# Side-chain changes in a nanobody modelled against signal peptidase I

Target, signal peptidase I from Mycoplasmopsis columboralis: MLPTFKNKENYLIWKTKNVSVGDVIVFSKSDHVVIKKIVAGPHDVIEISENKILVNSIDISEYFIFDNLKQDHLQIKVPEDKYFVLGTNLPKSIDSRSFGFLTQQDIIGKIMFKVS

Starting binder, a 125-residue nanobody (VHH): QVQLVETGGGLVQAGGSLRLSCAASGRTFSRLFVAWFRQAPGTEREFVALIASSGGTVYADSVKGRFVISRDNDKNMAYLQMNSLKSEDTAIYYCGAVRARSRFIYIDENDFDYWGQGTQVTVSS

The two are predicted to dock like this:
Amino acid sequence: MLPTFKNKENYLIWKTKNVSVGDVIVFSKSDHVVIKKIVAGPHDVIEISENKILVNSIDISEYFIFDNLKQDHLQIKVPEDKYFVLGTNLPKSIDSRSFGFLTQQDIIGKIMFKVS
Amino acid sequence: QVQLVETGGGLVQAGGSLRLSCAASGRTFSRLFVAWFRQAPGTEREFVALIASSGGTVYADSVKGRFVISRDNDKNMAYLQMNSLKSEDTAIYYCGAVRARSRFIYIDENDFDYWGQGTQVTVSS
């Protein structure tokens, strides 16, 4: 889940490379701090279409916004030591569908908690 | 520009309680995020608890339900009430502080601007 910069909330970031599927992580891209959710890890199979996301045949679509998403069907097996990340708002997110996989080395940390 | 001094450490039996205090100098205490970290010999400094400038709190899983962090901005003080102490709580406890520069506060010792000298807590069984 990506916060807007206009929220008054602060995010506590645990600096770590030890991450798992389901974590919301922070990494650096083109001088920007980027937040995305790890949806698939090494050897996982992710399928993405205009209205559905499956990981190892488990439907995780409810966690995402599709909003008339234009998306060719993709089926991708995640390589060893790699991670596939998505933003919650699929039509507006630039994520692994565009820039490919992340490695542990790309990761700054994971979000522990929002604090106001 | 901010100086932190911890007090209240000591020797306590398992199951007992201890209250640590962090006294801050300077005029900007109310704007600081304050955290307690601890370090046992041979380990890295580990996060214990944080209190935001706004008063929101967060705890490490290992202390949740036993420790309570609080602050008194009028006195420039932060506190860590430690209850139901266990031998694994034995460590040097450090008060750290940082002013938010963005919406992201990194829980890592290298990202805190101010540190106290530490206070020893020893829990005997």
């Amino acid at each position: 889940m990506l916060p807007t910069f206009k929220n008054k909330e602060n995010y506590l970031i645990w600096k770590t490379k030890n991450v798992s599927v389901g974590d919301v992580i922070v990494f650096s891209k083109s001088d920007h701090v980027v937040i995305k959710k790890i949806v698939a890890g090494p050897h996982d199979v992710i399928e993405i279409s205009e209205n559905k996301i499956l990981v190892n045949s488990i439907d995780i679509s409810e966690y995402f916004i599709f909003d008339n998403l234009k998306q060719d069907h993709l089926q991708i097996k995640v390589p060893e030591d790699k991670y596939f990340v998505l933003g919650t708002n699929l039509p507006k997110s630039i994520d692994s569908r565009s820039f490919g996989f992340l490695t542990q080395q790309d990761i700054i940390g994971k979000i522990m908690f929002k604090v106001s | 520009q901010v100086q932190l001094v911890e007090t209240g450490g000591g020797l306590v039996q398992a199951g007992g309680s201890l209250r640590l205090s962090c006294a801050a100098s300077g005029r900007t205490f109310s704007r600081l995020f304050v955290a307690w970290f601890r370090q046992a010999p041979g380990t890295e400094r580990e996060f214990v608890a944080l209190i935001a400038s706004s008063g929101g709190t967060v705890y490490a899983d290992s202390v949740k339900g036993r420790f309570v962090i609080s602050r008194d901005n009028d006195k420039n003080m932060a506190y860590l009430q430690m209850n139901s102490l266990k031998s694994e709580d034995t460590a040097i406890y450090y008060c750290g502080a940082v002013r938010a520069r963005s919406r992201f506060i990194y829980i890592d010792e290298n990202d805190f601007d101010y540190w106290g000298q530490g206070t020893q807590v020893t829990v005997s069984s």

The site centres on two target strands, N10 to K15 and I111 to V115, with V26, V33 and I35 alongside. In the starting model, binder CDR3 pairs with the first strand through backbone hydrogen bonds from R103, I105 and I107, while CDR2 lies against target L12, F113 and S116. Numbering is sequential along each chain and follows no antibody scheme.

All structures and outcomes are predictions, and real binding may differ. Each variant is compared with the parent sequence, meaning the best design up to that point.

## Variant 1

R103->N + I107->Y is predicted to bind far worse than the starting sequence, and no reliable pose emerges. In the parent, binder R103 hydrogen-bonds to the backbone of target F5 and N7, and I107 packs against target L12 and W14. Asparagine may lack the reach and tyrosine may crowd the paired strands, but the effects cannot be separated.

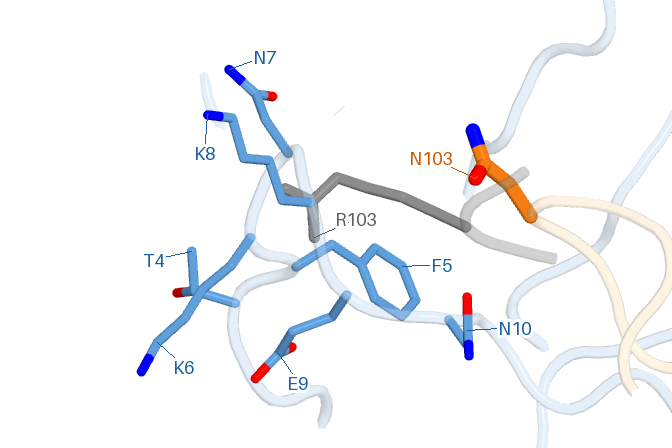
R103->N beside target T4 to N10, with the old side chain gray, the new one orange and target residues blue. Here and below, any dashes link polar atoms that lie close in one sampled model; the description keeps to bonds found in a majority of the models.

## Variant 2

A100->P + Y106->G is predicted to strengthen binding and becomes the parent sequence. Binder position 100 hardly touches the target in either form, and G106 gives up most of the tyrosine's packing on target I13 and K15. Binder F104 now reaches target V26, and R103 and I105 meet target N10, although F47, S102 and D108 lose contacts. Removing the ring may let CDR3 settle differently, and proline may stiffen the loop.

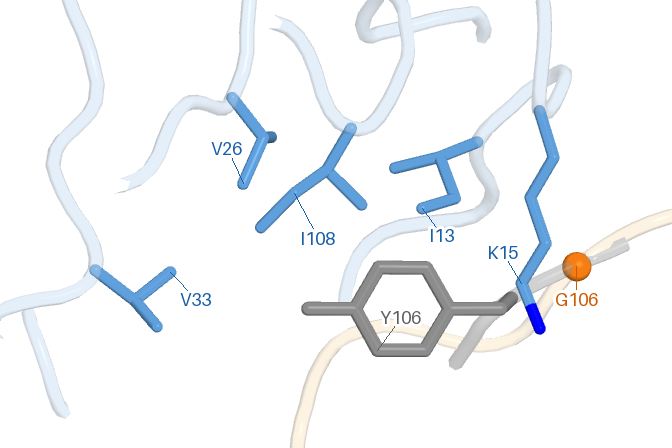
Y106->G with target I13, K15, V26 and V33.

## Variant 3

Y59->K + D108->G scores above the parent and is carried forward. Binder position 59, in CDR2, only grazes target F113 before and after, and position 108 stays at the fringe of target W14. Binder I107 gains packing on target F113, while R103 leaves target N10. The benefit may therefore be indirect, through the seating of CDR3.

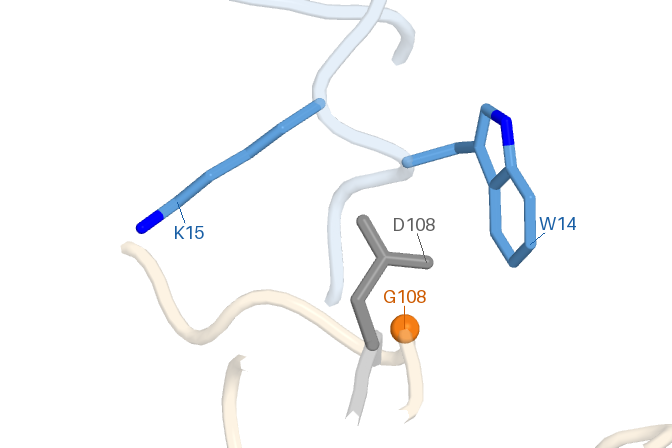
D108->G with target W14 and K15.

## Variant 4

K59->R + G106->Y is predicted to weaken binding greatly. Binder R59 remains peripheral, and the restored tyrosine again packs on target I13 and K15. However, binder F104, I105 and I107 lose their recently gained contacts with target V26, N10 and F113, respectively. This mirrors variant 2 and suggests that a ring at 106 costs its neighbours more than it contributes.

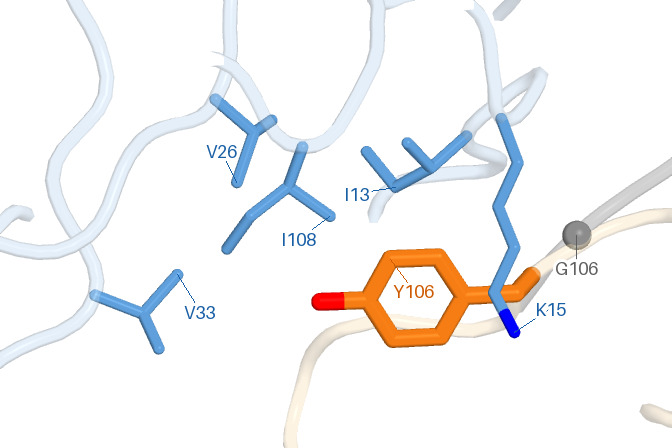
G106->Y with target I13, K15, V26 and V33.

## Variant 5

I105->W + I107->Y scores far below the parent, with no dependable placement on the target. Both binder isoleucines pack on target L12 and hydrogen-bond to the target backbone. Two large rings on this face of CDR3 probably leave too little room for the strands to pair.

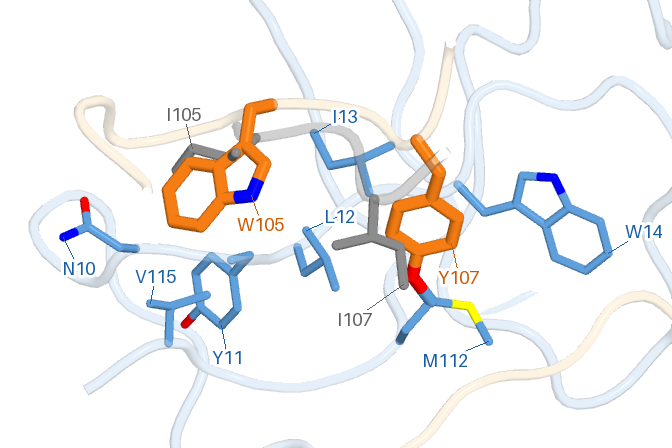
I105->W + I107->Y with target N10 to W14, M112 and V115.

## Variant 6

V58->F + R99->L + R103->P + I105->G is predicted to bind much worse, and the pose changes. Binder F58 lies on target W14, K110, M112 and F113, whereas valine covered F113 and V115. Position 99 makes no lasting contact either way. P103 and G105 lose the backbone bonds to target Y11 and I13, plausibly because proline has no amide hydrogen to donate and glycine has no side chain to anchor the strand.

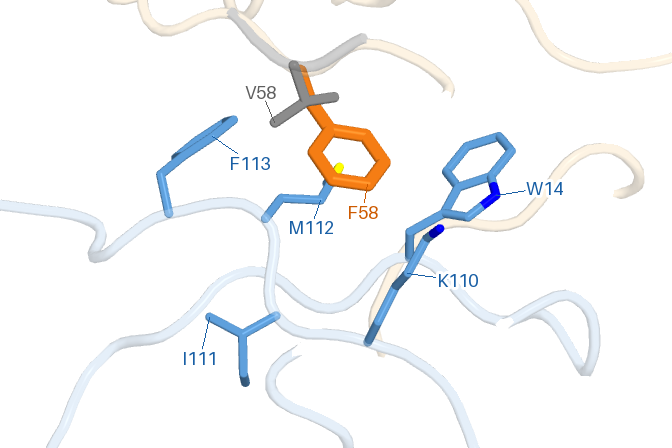
V58->F with target W14 and K110 to F113, the old binder superposed on the new pose.

## Variant 7

F33->P + R103->S + G106->Y + I107->L falls far below the parent and yields no trustworthy pose. The changes remove the CDR1 ring that rests on target N10 and alter three positions along the pairing strand of CDR3. Tyrosine at 106 is again a suspect, but no single change can be blamed.

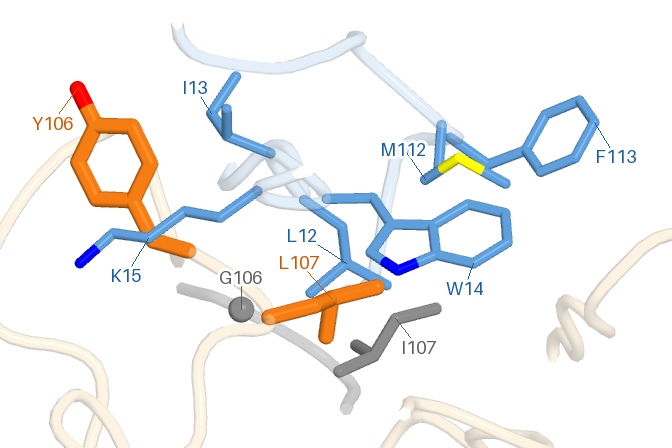
G106->Y + I107->L with target L12 to K15, M112 and F113.

## Variant 8

L50->F + G56->Y is predicted to weaken binding sharply. Both new CDR2 rings pack on target V115, and F50 keeps the leucine's contact with target L12. Meanwhile binder V58 loses target V115, framework F47 loses target F113, and S54 no longer bonds to the backbone of target S116. The added bulk appears to displace existing contacts.

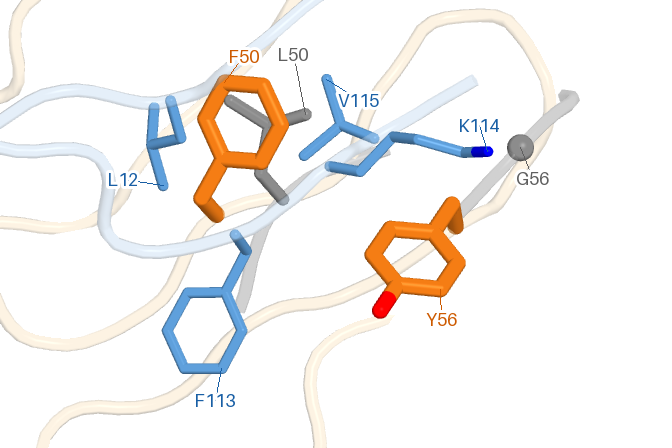
L50->F + G56->Y with target L12 and F113 to V115.

## Variant 9

F33->I + I107->G scores far below the parent, and the binder cannot be placed with confidence. Glycine removes a side chain that covers target L12, W14, M112 and F113. Exposing this hydrophobic patch is a likely cost, though losing the binder ring next to target N10 may also matter.

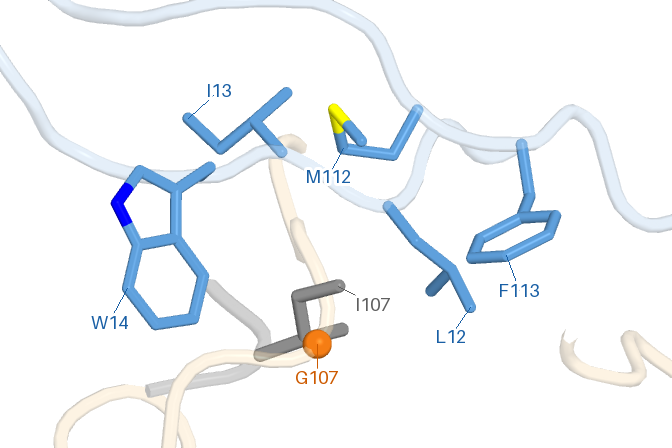
I107->G with target L12 to W14, M112 and F113, the variant superposed on the parent's pose.

## Variant 10

A52->Q + F104->Y is predicted to bind far worse, without a credible pose. Binder F104 sits among target Y11, I13, V26, V33 and I35, a largely nonpolar pocket where an added hydroxyl may find no partner. Glutamine also brings polar bulk to a CDR2 position that only brushes target V115.

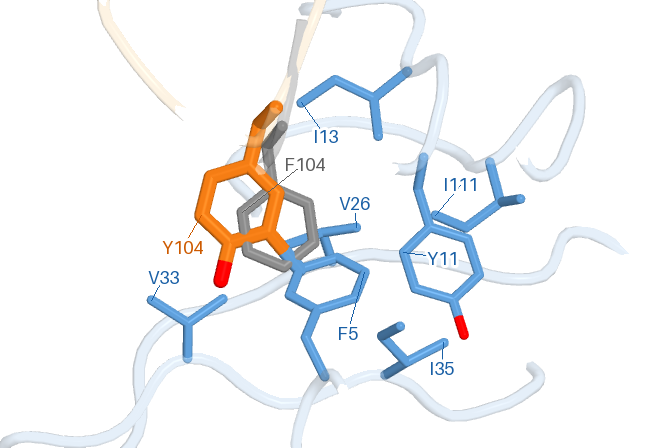
F104->Y with target Y11, I13, V26, V33 and I35.

## Variant 11

L50->K + V58->L + R103->S + D111->N scores far below the parent and gives no settled pose. Lysine puts a charge where binder L50 packs on target L12, and asparagine cannot keep the salt bridge from binder D111 to target K15. Either could be costly, but the changes at 58, over target F113 and V115, and at 103, opposite target Y11, prevent attribution.

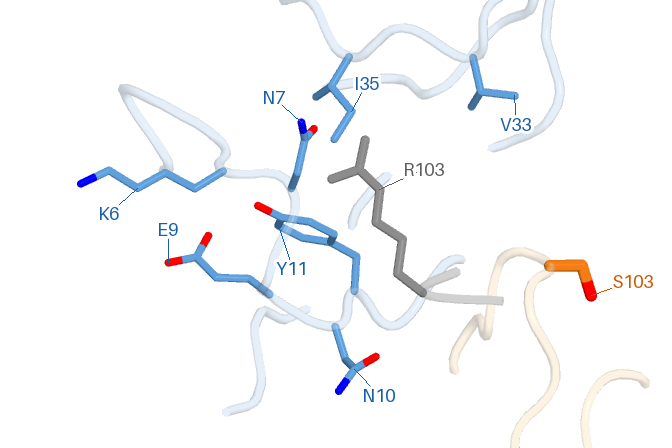
R103->S with target E9 to Y11, V33 and I35, the variant superposed on the parent's pose.

## Variant 12

With L50->V + T57->Y + K59->R + D111->N, predicted binding is much weaker and the pose is uncertain. Binder positions 57 and 59 lie at the rim, near target V115 and F113. The likelier costs are a shorter reach from position 50 toward target L12 and, again, removal of the charge opposite target K15.

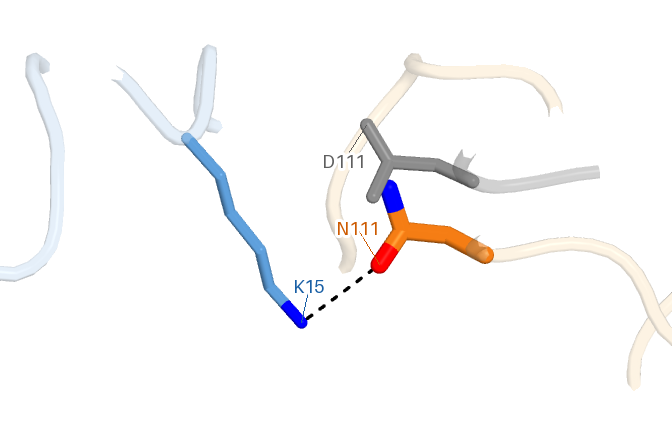
D111->N with target K15.

## Variant 13

V58->Y + K59->L + R103->N + I107->M is predicted to bind worse. Binder N103 and M107 preserve the backbone pairing, and L59 makes no stable contact. Methionine keeps target L12 and M112 and adds I13, but loses W14 and F113. Y58 trades target V115 for L12, and binder F47 leaves target F113. Thinner coverage of F113 may explain the decline.

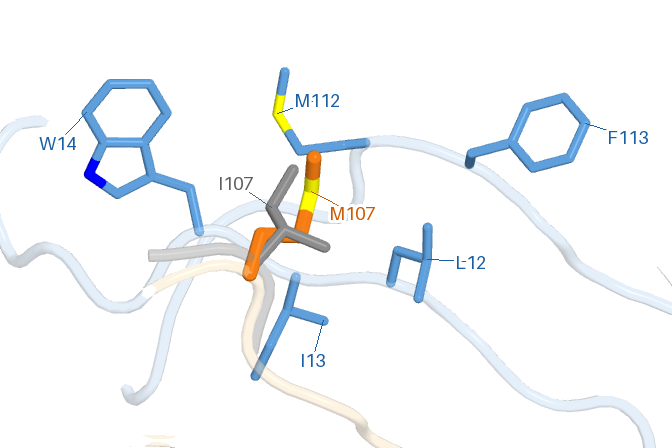
I107->M with target L12 to W14, M112 and F113.

## Variant 14

R103->M + F104->Y scores far below the parent. Binder M103 keeps its backbone bond and packs on target V33 and I35, while Y104 loses target Y11 and I35 and reaches target I108. Binder L50 and S102 gain contacts, but I105 loses target N10 and I107 loses target F113. As in variant 10, tyrosine may fit the pocket poorly, although it is not tested alone.

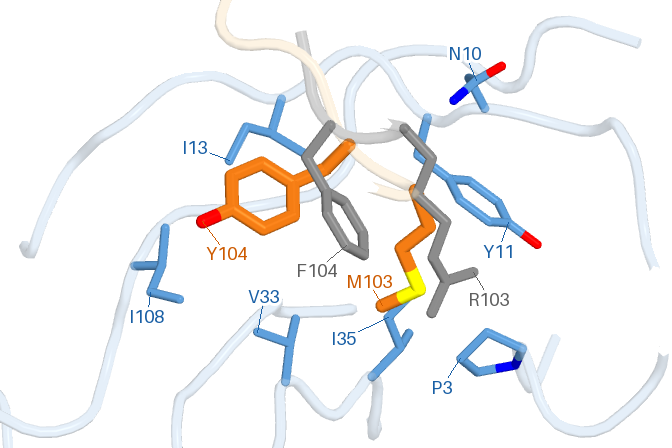
R103->M + F104->Y with target Y11, I13, V33, I35 and I108.

## Variant 15

K59->F + D111->E is predicted to weaken binding substantially. Binder F59 only skims target F113, and E111 retains the salt bridge to target K15, so the changed residues' contacts do not explain the result. Elsewhere, binder S54, I105 and I107 lose target S116, N10 and M112, respectively, perhaps through a small shift in seating.

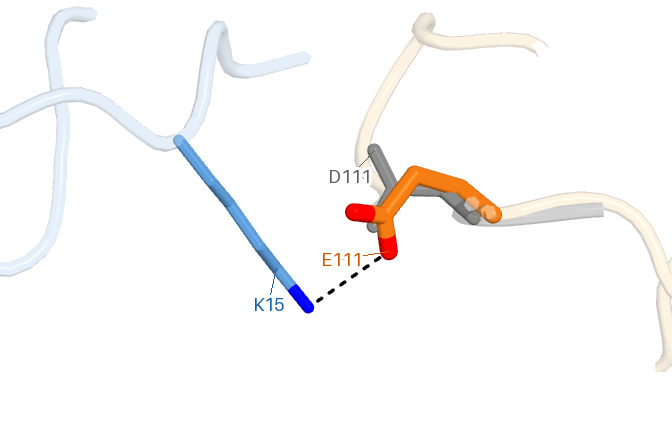
D111->E with target K15.

## Variant 16

S53->T + S54->K + I107->L + G108->R is predicted to bind better and is retained. In CDR2, position 53 stays clear of the target, and K54 gives up the hydrogen bond to target S116. Binder L107 keeps the backbone pairing and its packing on target L12, M112 and F113, but leaves W14. R108 now covers that tryptophan and hydrogen-bonds to the backbone of target K15. Arginine suits an aromatic surface and is a plausible source of the gain, though no variant isolates it.

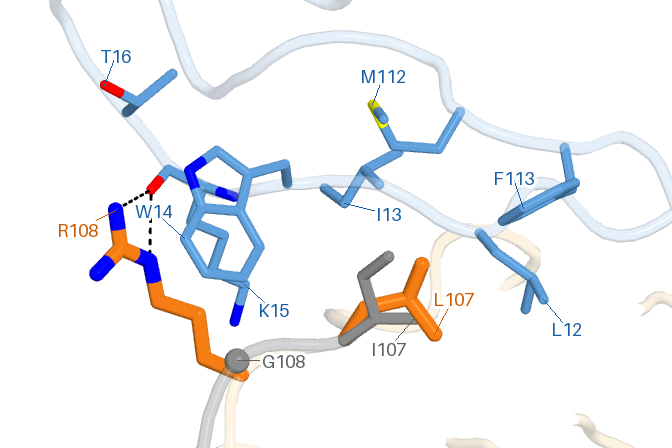
I107->L + G108->R with target L12 to T16, M112 and F113.

## The best design and what the predictions favor

Variant 16 is the best overall, with a confidently modelled interface, and it scores far above the start. Its net changes are S53->T + S54->K + Y59->K + A100->P + Y106->G + I107->L + D108->R.

Final sequence: QVQLVETGGGLVQAGGSLRLSCAASGRTFSRLFVAWFRQAPGTEREFVALIATKGGTVKADSVKGRFVISRDNDKNMAYLQMNSLKSEDTAIYYCGAVRPRSRFIGLRENDFDYWGQGTQVTVSS

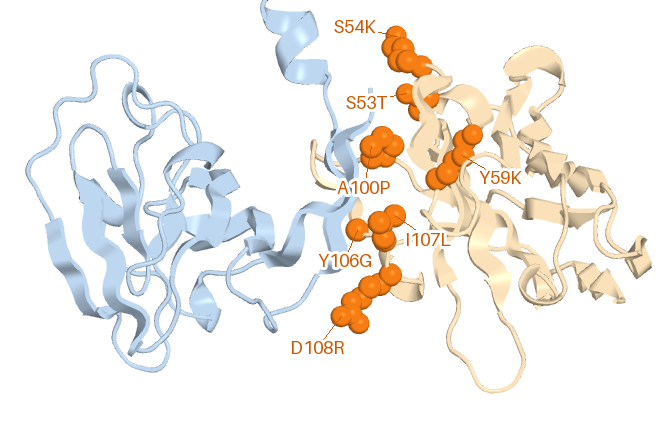
The final complex, with the target pale blue, the binder pale orange and side chains that differ from the start as orange spheres.

The predictions favor a CDR3 strand that pairs with target Y11 and I13 through binder positions 103, 105 and 107. They favor phenylalanine at 104 for the nonpolar pocket, isoleucine at 105, and isoleucine or leucine at 107 over target L12, M112 and F113. Glycine at 106 seems to leave these residues room to pack. At the strand's end, the best design sets arginine at 108 against target W14 and aspartate at 111 against target K15. Binder F33, F47, L50 and V58 supply the surrounding packing, with moderate aliphatic side chains preferred at 50 and 58.

Changes to avoid, with the caveat that all were tested in combination, are rings at 105 or 107, tyrosine at 104 or 106, proline at 103, glycine at 105 or 107, aromatic bulk in CDR2 and replacement of D111.